# An antibody Fv against an antibiotic biosynthesis monooxygenase

The target was an antibiotic biosynthesis monooxygenase from an Acidimicrobiaceae bacterium.

Target sequence: MLIVAGTINVDPADVPLLRAAAALMMAATHQEPGNIEYVFSVSVADPGNVQIFEIWESADDLEKHFTLPHMATFQSTLKELTITGRALHRYEVASSEPM

Starting Fv, with its heavy (H:) and light (L:) chains each numbered sequentially: VH: QVQLPESGPRLVKPSETLSLTCSVSGESITAVGLEWTWIRQHPGKGLEWIGNIFALGFTFYSPSLKTRLTISIDTSKNQFYLRLNSATAADTAVYYCARAKARSPSREHHYFAMDVWGQGTTVTVSS VL: DIVMTQSPLSLPVTPGEPASISCRSSQSLLDSDGEIPLDWYLQKPGQSPQLLIYLASNRFSGVPDRFSGSGSGTYFTLKISRVEAEDVGVYYCMQDLQTPLTFGQGTKVEIK

The predicted pose of the binder on its target:
């Protein structure tokens, strides 16, 4: 089980375009068999700071994710954004328990 | 040892698509902490960043090229690709692929340095 | 876009003497975490570029210790303490603070 988490920074003027595309991307990604969680969020304190949080059952599921048509559609929107920063990590999950 | 040979047609006609392949050997293209990058160098000029692919899905493109440009990855072949549509003579250059490796532990921004380069391939756009 | 300006554009050198190349950015390259994403590359005649220095001052593995990088804000320097014949080529600075990634024009180092 993997977590992908972190941020991208975009020009705040591009956030409405990102929101529309991200909504479609999240809806499609949630239908992938190996996706547990897939969320884009906008920081209240810094509207250009976009938080990314994903949980995948396996590395193979994440790899397959990049081959799907909704990824290609989302990437075409990313081309229109002014992206100024990125910081993403991939975490291997040792255990996961309800609190 | 990681190697990044570029391949593709050396001559492209105007208005056609310039297509190049970077074949990665000695490392998995899916390894963490890496970006896969295209750079070009016009005759007698300096280096120009074309774009890269980060985290197997985030593509970053030069604004001057973005409307014509696609960078993609095929993990099963351990390759990544450059497509530049509607080629013109201004696209004549030596094209390099490069591996960029994360060099900053910064929590907010990751910075990458291009520590492995391909040998370069010359592409001429001419009738 | 961040414009990177190198000086000099041509640097004739004598082996055994020091050399210095400067790079100026159109805006500060210091990020909020104190990092300076300024790299130096060398392209030897007929070769692909190679990494020399990353994050302004860190020498890449295998690069001789005669190479050093320094600077902050908008002004950066690459120094070669004792030039060797193998050091000829074109030196480029590059910023990775923001896209588009941009290079300086290059400094051609050659034996005079």
């Amino acid at each position: 089980m993997l977590i992908v988490a972190g941020t991208i920074n975009v020009d705040p003027a591009d956030v409405p375009l990102l929101r529309a595309a991200a909504a479609l991307m999240m809806a499609a990604t949630h239908q992938e068999p190996g996706n547990i969680e897939y969320v884009f969020s906008v920081s209240v304190a810094d509207p250009g700071n976009v938080q990314i949080f994903e949980i995948w059952e396996s590395a193979d599921d994440l790899e397959k994710h990049f081959t799907l048509p909704h990824m290609a559609t989302f990437q075409s929107t990313l081309k229109e954004l002014t992206i100024t920063g990125r910081a993403l990590h991939r975490y291997e999950v040792a255990s996961s328990e309800p609190m | 040892q990681v190697q990044l040979p570029e391949s593709g047609p050396r001559l492209v006609k105007p208005s056609e698509t310039l297509s190049l392949t970077c074949s990665v050997s000695g490392e998995s293209i899916t390894a963490v902490g890496l970006e896969w990058t295209w750079i070009r160098q016009h005759p007698g000029k300096g280096l120009e960043w074309i774009g890269n692919i980060f985290a197997l899905g985030f593509t970053f493109y030069s604004p001057s090229l973005k409307t014509r440009l696609t960078i993609s990855i095929d993990t099963s072949k351990n390759q990544f690709y450059l497509r530049l549509n509607s080629a013109t003579a201004a696209d004549t250059a030596v094209y390099y692929c490069a591996r960029a490796k994360a060099r900053s532990p910064s929590r907010e921004h990751h910075y990458f340095a291009m520590d492995v380069w391909g040998q370069g391939t010359t592409v001429t756009v001419s009738s | 876009d961040i414009v990177m300006t190198q000086s000099p554009l041509s640097l004739p050198v004598t082996p055994g003497e020091p050399a210095s190349i400067s790079c100026r950015s159109s805006q500060s390259l210091l990020d909020s975490d104190g990092e300076i994403p300024l790299d130096w590359y060398l392209q030897k005649p007929g070769q692909s570029p190679q990494l020399l220095i990353y994050l302004a001052s860190n020498r890449f593995s295998g690069v001789p210790d005669r190479f050093s990088g320094s600077g902050s804000g908008t002004y950066f320097t690459l120094k070669i303490s004792r030039v060797e014949a193998e050091d000829v080529g074109v030196y480029y600075c590059m910023q990775d603070l923001q896209t588009p990634l941009t290079f300086g024009q290059g400094t051609k180092v050659e034996i005079k």

Every structure and binding outcome here was predicted by computer, and none was measured in an assay.

## Contacts around the target's Arg86

The first mutant swapped H:histidine 110 to asparagine in CDR-H3. The histidine made a backbone-to-backbone hydrogen bond with the target's Arg86 and lay against Ala87, Leu88 and His89 on the same strand. In this binder, the swap had essentially no effect on predicted binding, and the starting design remained the running best. Asparagine kept the backbone bond and the Ala87 contact, lost His89, and hydrogen-bonded to the backbone of Leu88. The pairing probably depended more on the main chain than on the ring.

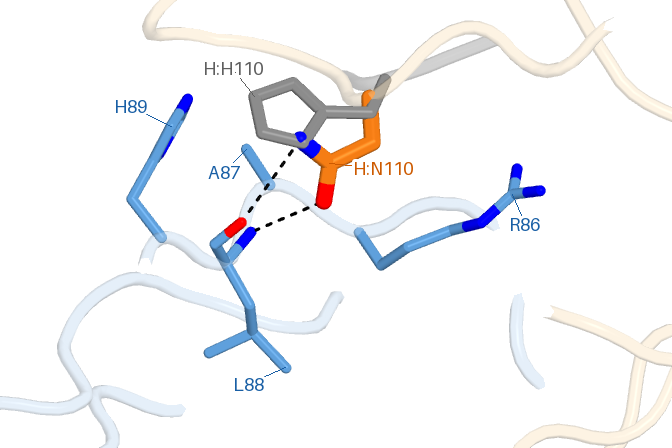
H:His110 to asparagine beside Arg86 through His89, with the old side chain gray, the new one orange and target residues blue. These views use one predicted model apiece and draw its polar contacts as dashes; the description keeps to bonds found in a majority of the models.

Next came H:glutamate 35 to glutamine in CDR-H1, where the glutamate formed a salt bridge with the target's Arg86. This swap was expected to lower affinity sharply. No reliable complex could be modelled. Glutamine has nearly the shape of glutamate but no charge, so the charge itself was probably what mattered.

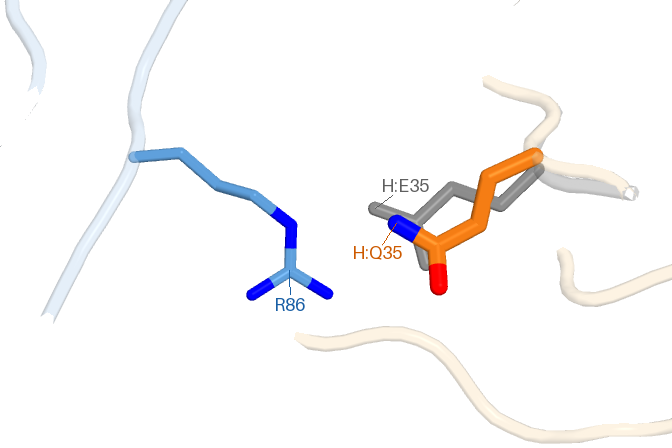
H:Glu35 to glutamine near Arg86, overlaid on the earlier pose.

In CDR-H2, H:phenylalanine 60 to leucine replaced a ring that rested on the target's Ile83 and Arg86. The swap improved predicted binding, and this mutant became the running best. Leucine kept both neighbors and added Thr84 as the binder shifted. H:Thr30 and H:Ala55 reached the target's Phe66, and the H:Ala55 backbone bonded to Gln75, while H:Phe58 left Ile52 and Leu88 and H:Tyr61 left Lys79. A smaller hydrophobic side chain may have let the loop settle more comfortably.

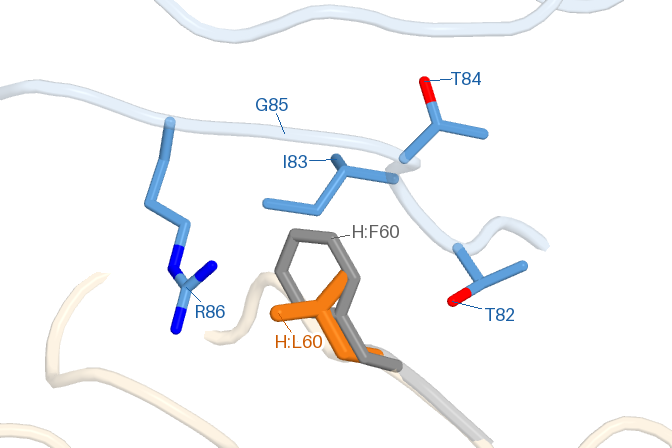
H:Phe60 to leucine beside Thr82 through Arg86, with the old binder overlaid on the new pose.

## CDR-H2 and the target's hydrophobic pocket

The following mutant changed H:phenylalanine 58 to proline. In the running best, this ring sat in a pocket lined by the target's Ile8, Leu18, Phe40, Leu78, Leu81 and Ile83. Against the target, proline made for a far worse binder in the prediction. The model found no convincing placement. Proline is too short to fill such a pocket, and its constrained backbone may also have distorted the loop.

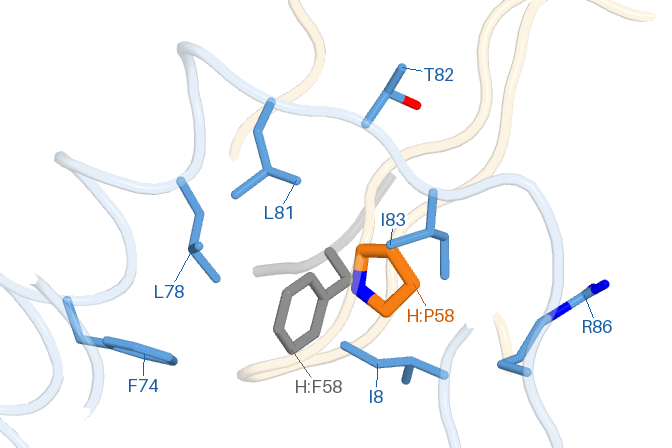
H:Phe58 to proline near Ile8, Leu78, Leu81 and Ile83, overlaid on the earlier pose.

H:phenylalanine 58 to tyrosine added a hydroxyl to the same buried ring. When introduced into this binder, it severely impaired predicted binding. The pose moved, tyrosine touched only Leu78, and the recently gained contacts with the target's Phe66 and Gln75 disappeared. The pocket probably offered neither room nor a hydrogen-bond partner for the hydroxyl.

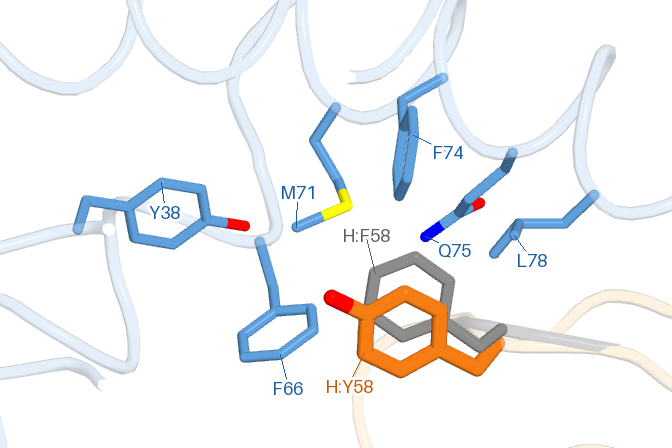
H:Phe58 to tyrosine near Phe74, Gln75 and Leu78, with the old binder overlaid on the new pose.

H:phenylalanine 58 to isoleucine put a branched aliphatic group in place of the pocket-filling ring. Affinity was expected to fall steeply. Isoleucine also reached only Leu78, and in the altered pose H:Leu56 lost the target's Met71 and Phe74. New contacts with Lys79 and Arg90 did not compensate. Hydrophobicity alone seemed insufficient without the reach and flat shape of phenylalanine.

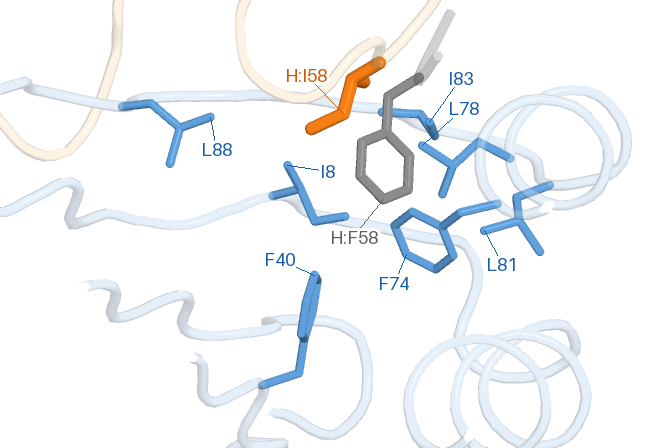
H:Phe58 to isoleucine with Ile8, Phe40, Leu78 and Ile83.

H:phenylalanine 58 to glutamine offered those same nonpolar neighbors a flexible amide. The swap greatly weakened predicted binding, so H:Phe58 stayed. No dependable pose emerged, plausibly because burying an amide costs hydrogen bonds to water that a greasy pocket cannot replace.

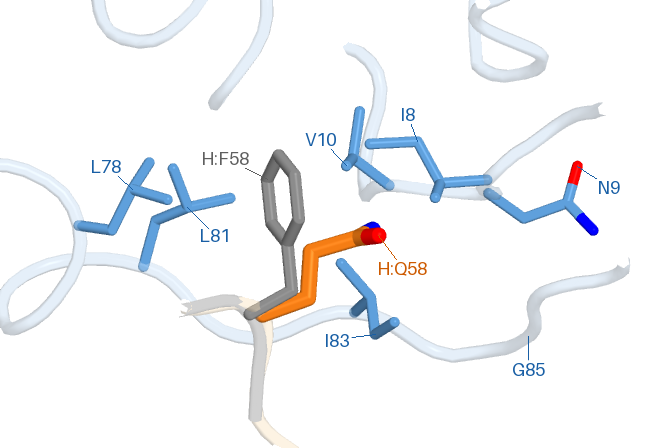
H:Phe58 to glutamine near Ile8, Leu78, Leu81 and Ile83, overlaid on the earlier pose.

## CDR-H2 along the target's helices

One position earlier, H:glycine 57 to lysine added a long, charged side chain where the binder only grazed the target's Gln75 and Leu78. This made for a much worse predicted binder. The complex could not be modelled with confidence. Placing a positive charge against a largely nonpolar helical surface was a likely cause.

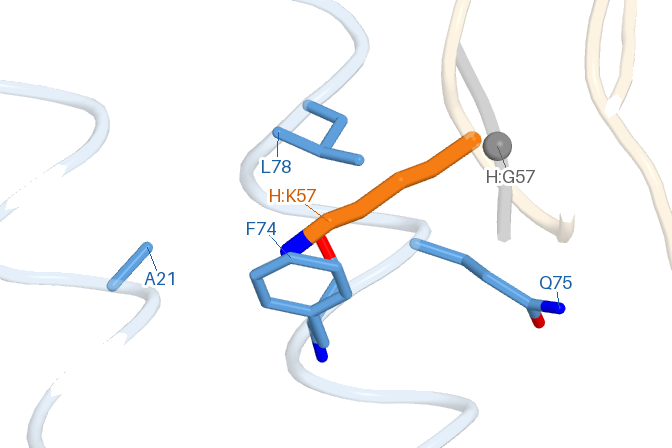
H:Gly57 to lysine near Phe74, Gln75 and Leu78, overlaid on the earlier pose.

H:leucine 56 to isoleucine reshaped a side chain that leaned on the target's Met71 and Phe74. In this binder, the swap was predicted to impair binding severely. It gave no trustworthy pose, leaving no contacts to explain the result. Branching closer to the backbone may have been awkward for the loop as it then sat, with glycine at the next position.

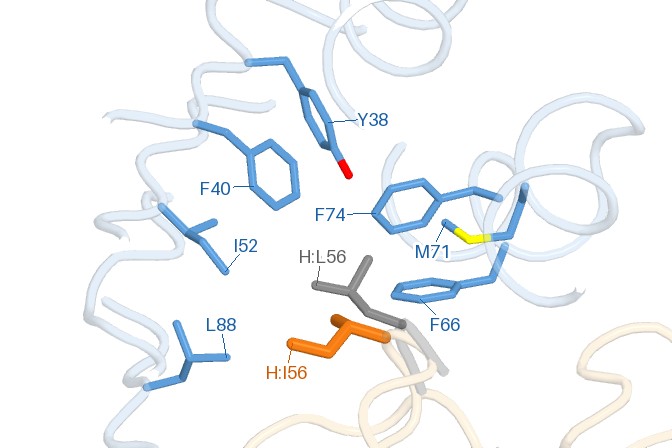
H:Leu56 to isoleucine near Phe66, Met71 and Phe74, overlaid on the earlier pose.

H:glycine 57 to isoleucine returned to the position that brushed the target's Gln75 and Leu78. The swap was expected to raise affinity, and the mutant became the running best, carrying H:Ile57 alongside H:Leu60. Isoleucine nestled against Phe66, Met71, Gln75 and Leu78. As the pose shifted, H:Phe54 gained Ile8 and H:Phe58 regained Ile52 and Leu88, although H:Thr30 and H:Ala55 lost their hold on Phe66, and H:Ala55 its bond to Gln75. Set beside the lysine result, this suggested that the site could take bulk if it was nonpolar.

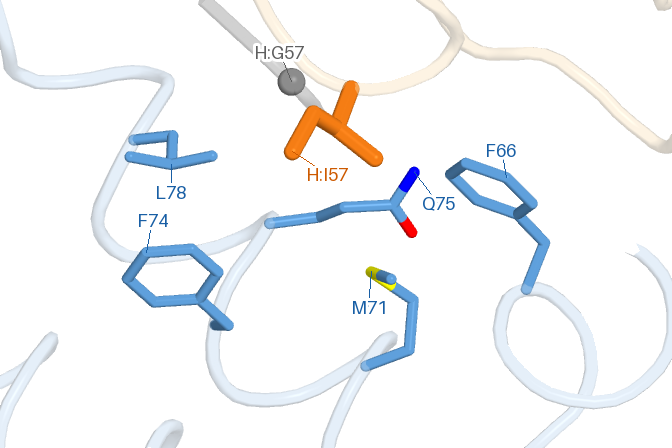
H:Gly57 to isoleucine with Phe66, Met71, Phe74, Gln75 and Leu78.

H:leucine 56 to isoleucine was then tried on this new background, where the leucine touched the target's Phe66 and its backbone bonded to Gln75. This time the swap had little effect on predicted binding, and leucine was retained. Isoleucine contacted Phe66 and Met71 without the Gln75 bond. H:Thr30 gained Glu63 and Phe66, while H:Ile57 lost Phe66 and H:Phe58 lost Leu88. The same swap had thus fared very differently in two settings, perhaps because H:Ile57 now shared the work of gripping the helices.

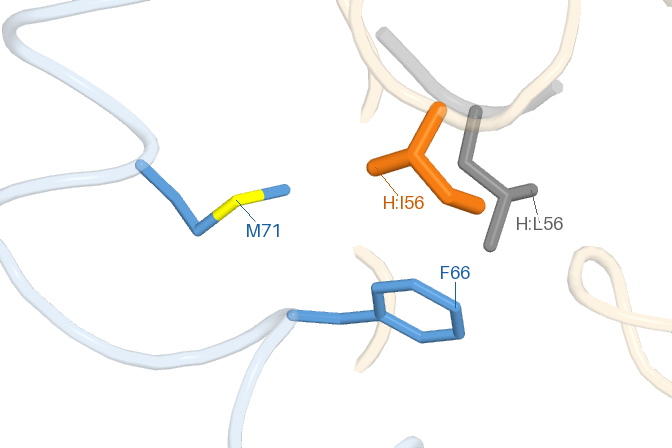
H:Leu56 to isoleucine with Phe66 and Met71.

H:phenylalanine 54 to serine removed a ring that spanned the target's Ile8, Ile83 and Arg86. It made for a far worse binder in the model. Serine held no persistent contact, H:Ile57 lost Phe66 and Leu78, and H:Phe58 lost Phe40 while gaining Arg86. The ring probably both covered nonpolar surface and braced its neighbors in the loop.

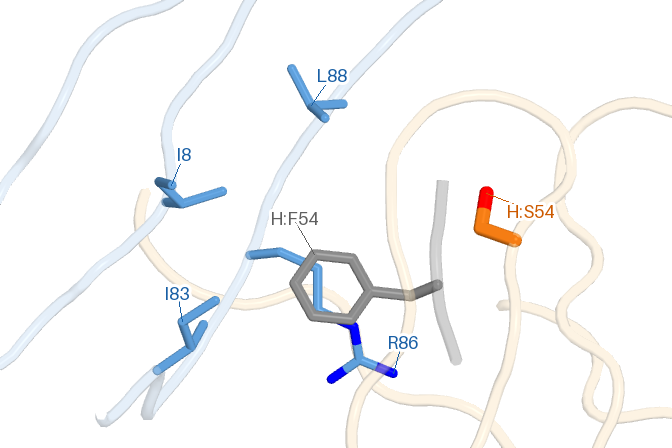
H:Phe54 to serine with Ile8, Ile83, Arg86 and Leu88.

H:isoleucine 57 to methionine altered the side chain lying against the target's Phe66, Met71, Gln75 and Leu78. Introduced here, it left predicted binding about the same, and isoleucine was kept. Methionine traded Leu78 for Phe74 and held the other contacts. The patch apparently accepted more than one hydrophobic shape. Because methionine is about as long as lysine, this also pointed to charge as lysine's problem.

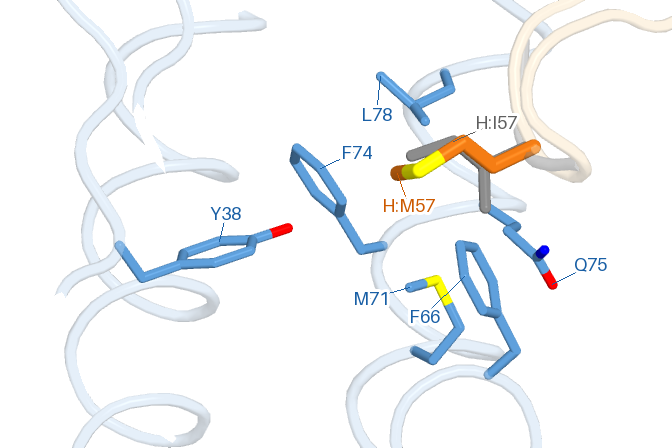
H:Ile57 to methionine with Phe66, Met71, Phe74, Gln75 and Leu78.

H:leucine 56 to tryptophan enlarged the residue that touched the target's Phe66 and bonded through its backbone to Gln75. The swap was expected to lower affinity. Tryptophan still met Phe66, but it lost the bond and found no new partner. Isoleucine had given up that bond without penalty on this background, so the bulk of the indole was the likelier difficulty.

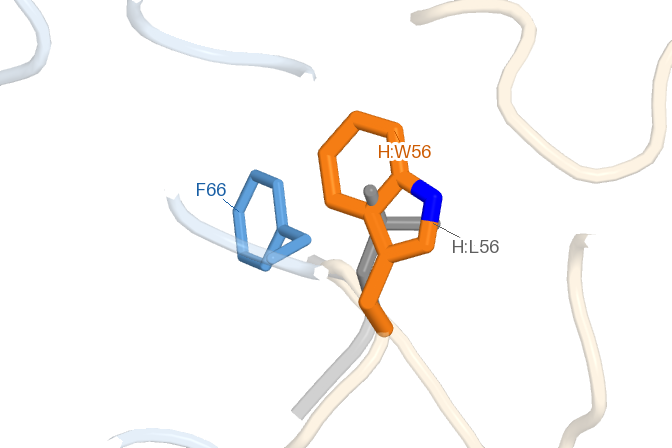
H:Leu56 to tryptophan beside Phe66.

## The target's strands and the interface rim

Back in CDR-H3, H:phenylalanine 112 to aspartate replaced a ring lying on the target's Arg86. The swap had no appreciable effect on predicted binding and was not carried forward. Aspartate formed a salt bridge with Arg86. Elsewhere, H:Leu60 gained Thr84, H:Lys66 packed against Thr82, and H:His110 lost His89. Arginine can pair with either an aromatic face or a carboxylate, and here the two seemed worth about the same.

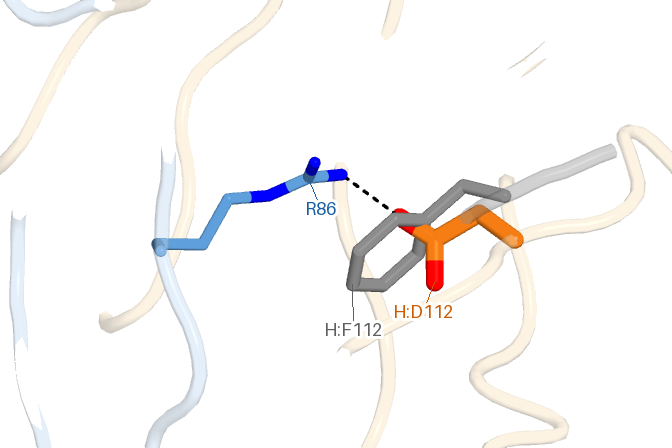
H:Phe112 to aspartate beside Arg86.

H:glutamate 108 to lysine reversed the charge of a CDR-H3 residue that only skimmed the target's Ala87. It made for an essentially unchanged predicted binder, and the running best stood. Lysine had only glancing contact with Thr7 and Ala87, so this position was probably too peripheral for its charge to matter.

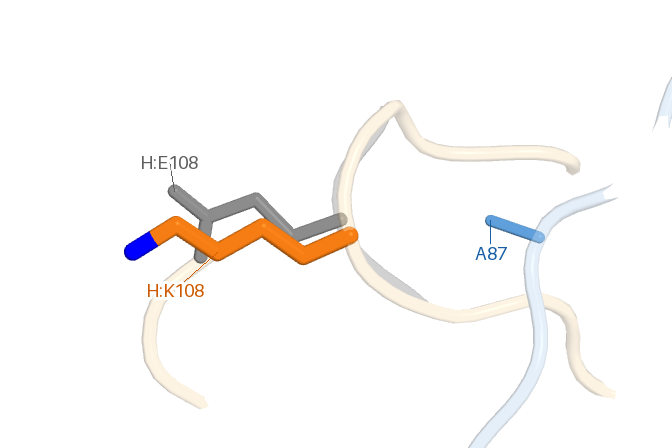
H:Glu108 to lysine beside Ala87.

H:phenylalanine 54 to threonine put a small, branched, polar residue where the ring met the target's Ile8, Ile83 and Arg86. In this binder, it greatly impaired predicted binding. Like serine, threonine made no lasting contact. H:Ile57 lost Phe66, and H:Phe58 lost Phe40 and Ile83. An extra methyl group was apparently no substitute for the ring.

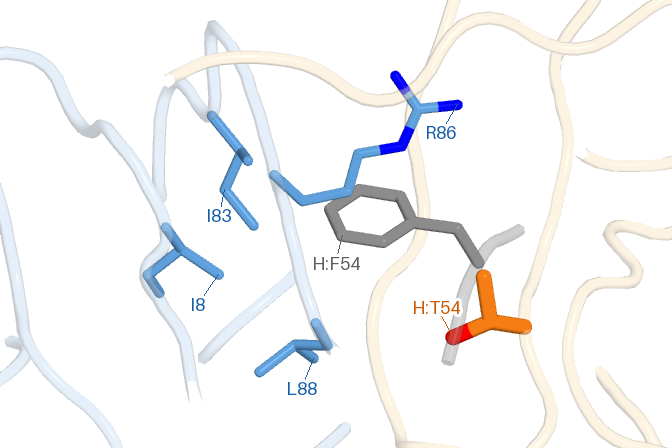
H:Phe54 to threonine with Ile8, Ile83, Arg86 and Leu88.

In CDR-H1, H:threonine 30 to tyrosine enlarged a residue that scarcely reached the target's Glu63. The swap was expected to leave affinity intact, and it was not adopted. Tyrosine hydrogen-bonded to the Glu63 backbone and lay against Glu63 and Phe66. Why these added contacts brought no gain was unclear, though contacts at a solvent-exposed rim often contribute little.

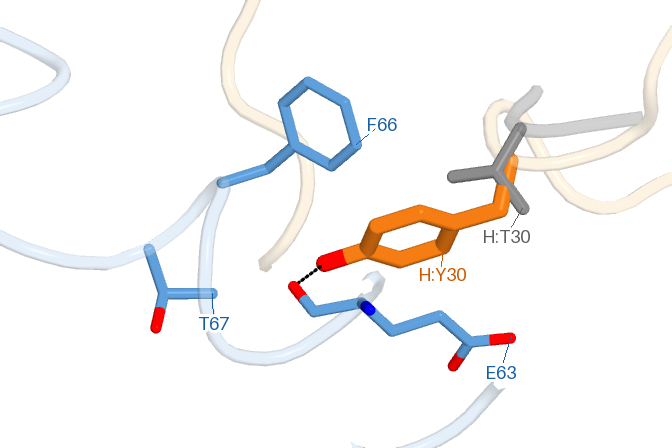
H:Thr30 to tyrosine with Glu63, Phe66 and Thr67.

## The interface as a whole

The best design overall carried H:phenylalanine 60 to leucine and H:glycine 57 to isoleucine. It was predicted to bind far better than the starting Fv, with moderate confidence in the modelled interface.

Final sequence: VH: QVQLPESGPRLVKPSETLSLTCSVSGESITAVGLEWTWIRQHPGKGLEWIGNIFALIFTLYSPSLKTRLTISIDTSKNQFYLRLNSATAADTAVYYCARAKARSPSREHHYFAMDVWGQGTTVTVSS VL: DIVMTQSPLSLPVTPGEPASISCRSSQSLLDSDGEIPLDWYLQKPGQSPQLLIYLASNRFSGVPDRFSGSGSGTYFTLKISRVEAEDVGVYYCMQDLQTPLTFGQGTKVEIK

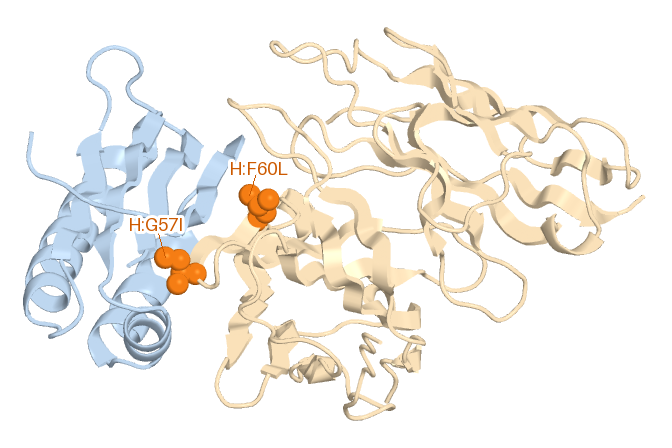
The final complex, with the target pale blue, the binder pale orange and the side chains that differ from the start as orange spheres.

The predictions favored a hydrophobic CDR-H2 at the center of the interface. H:Phe58 filled the pocket formed by the target's Ile8, Phe40, Ile52, Leu78, Ile83 and Leu88, with H:Phe54 beside it over Ile8, Ile83 and Arg86. Toward the helices, they favored isoleucine or methionine at H:57 and leucine at H:56, where isoleucine was tolerated only alongside H:Ile57. Against the target's Ile83, they preferred leucine to phenylalanine at H:60.

At the target's Arg86, the predictions favored keeping the negative charge of H:Glu35. The backbone pairing at H:110 survived a side-chain change, and H:30, H:108 and H:112 each accepted a substitution without benefit. They weighed against neutralizing H:Glu35, any tested replacement of H:Phe58, small polar residues at H:54, lysine at H:57 and the bulk of tryptophan at H:56.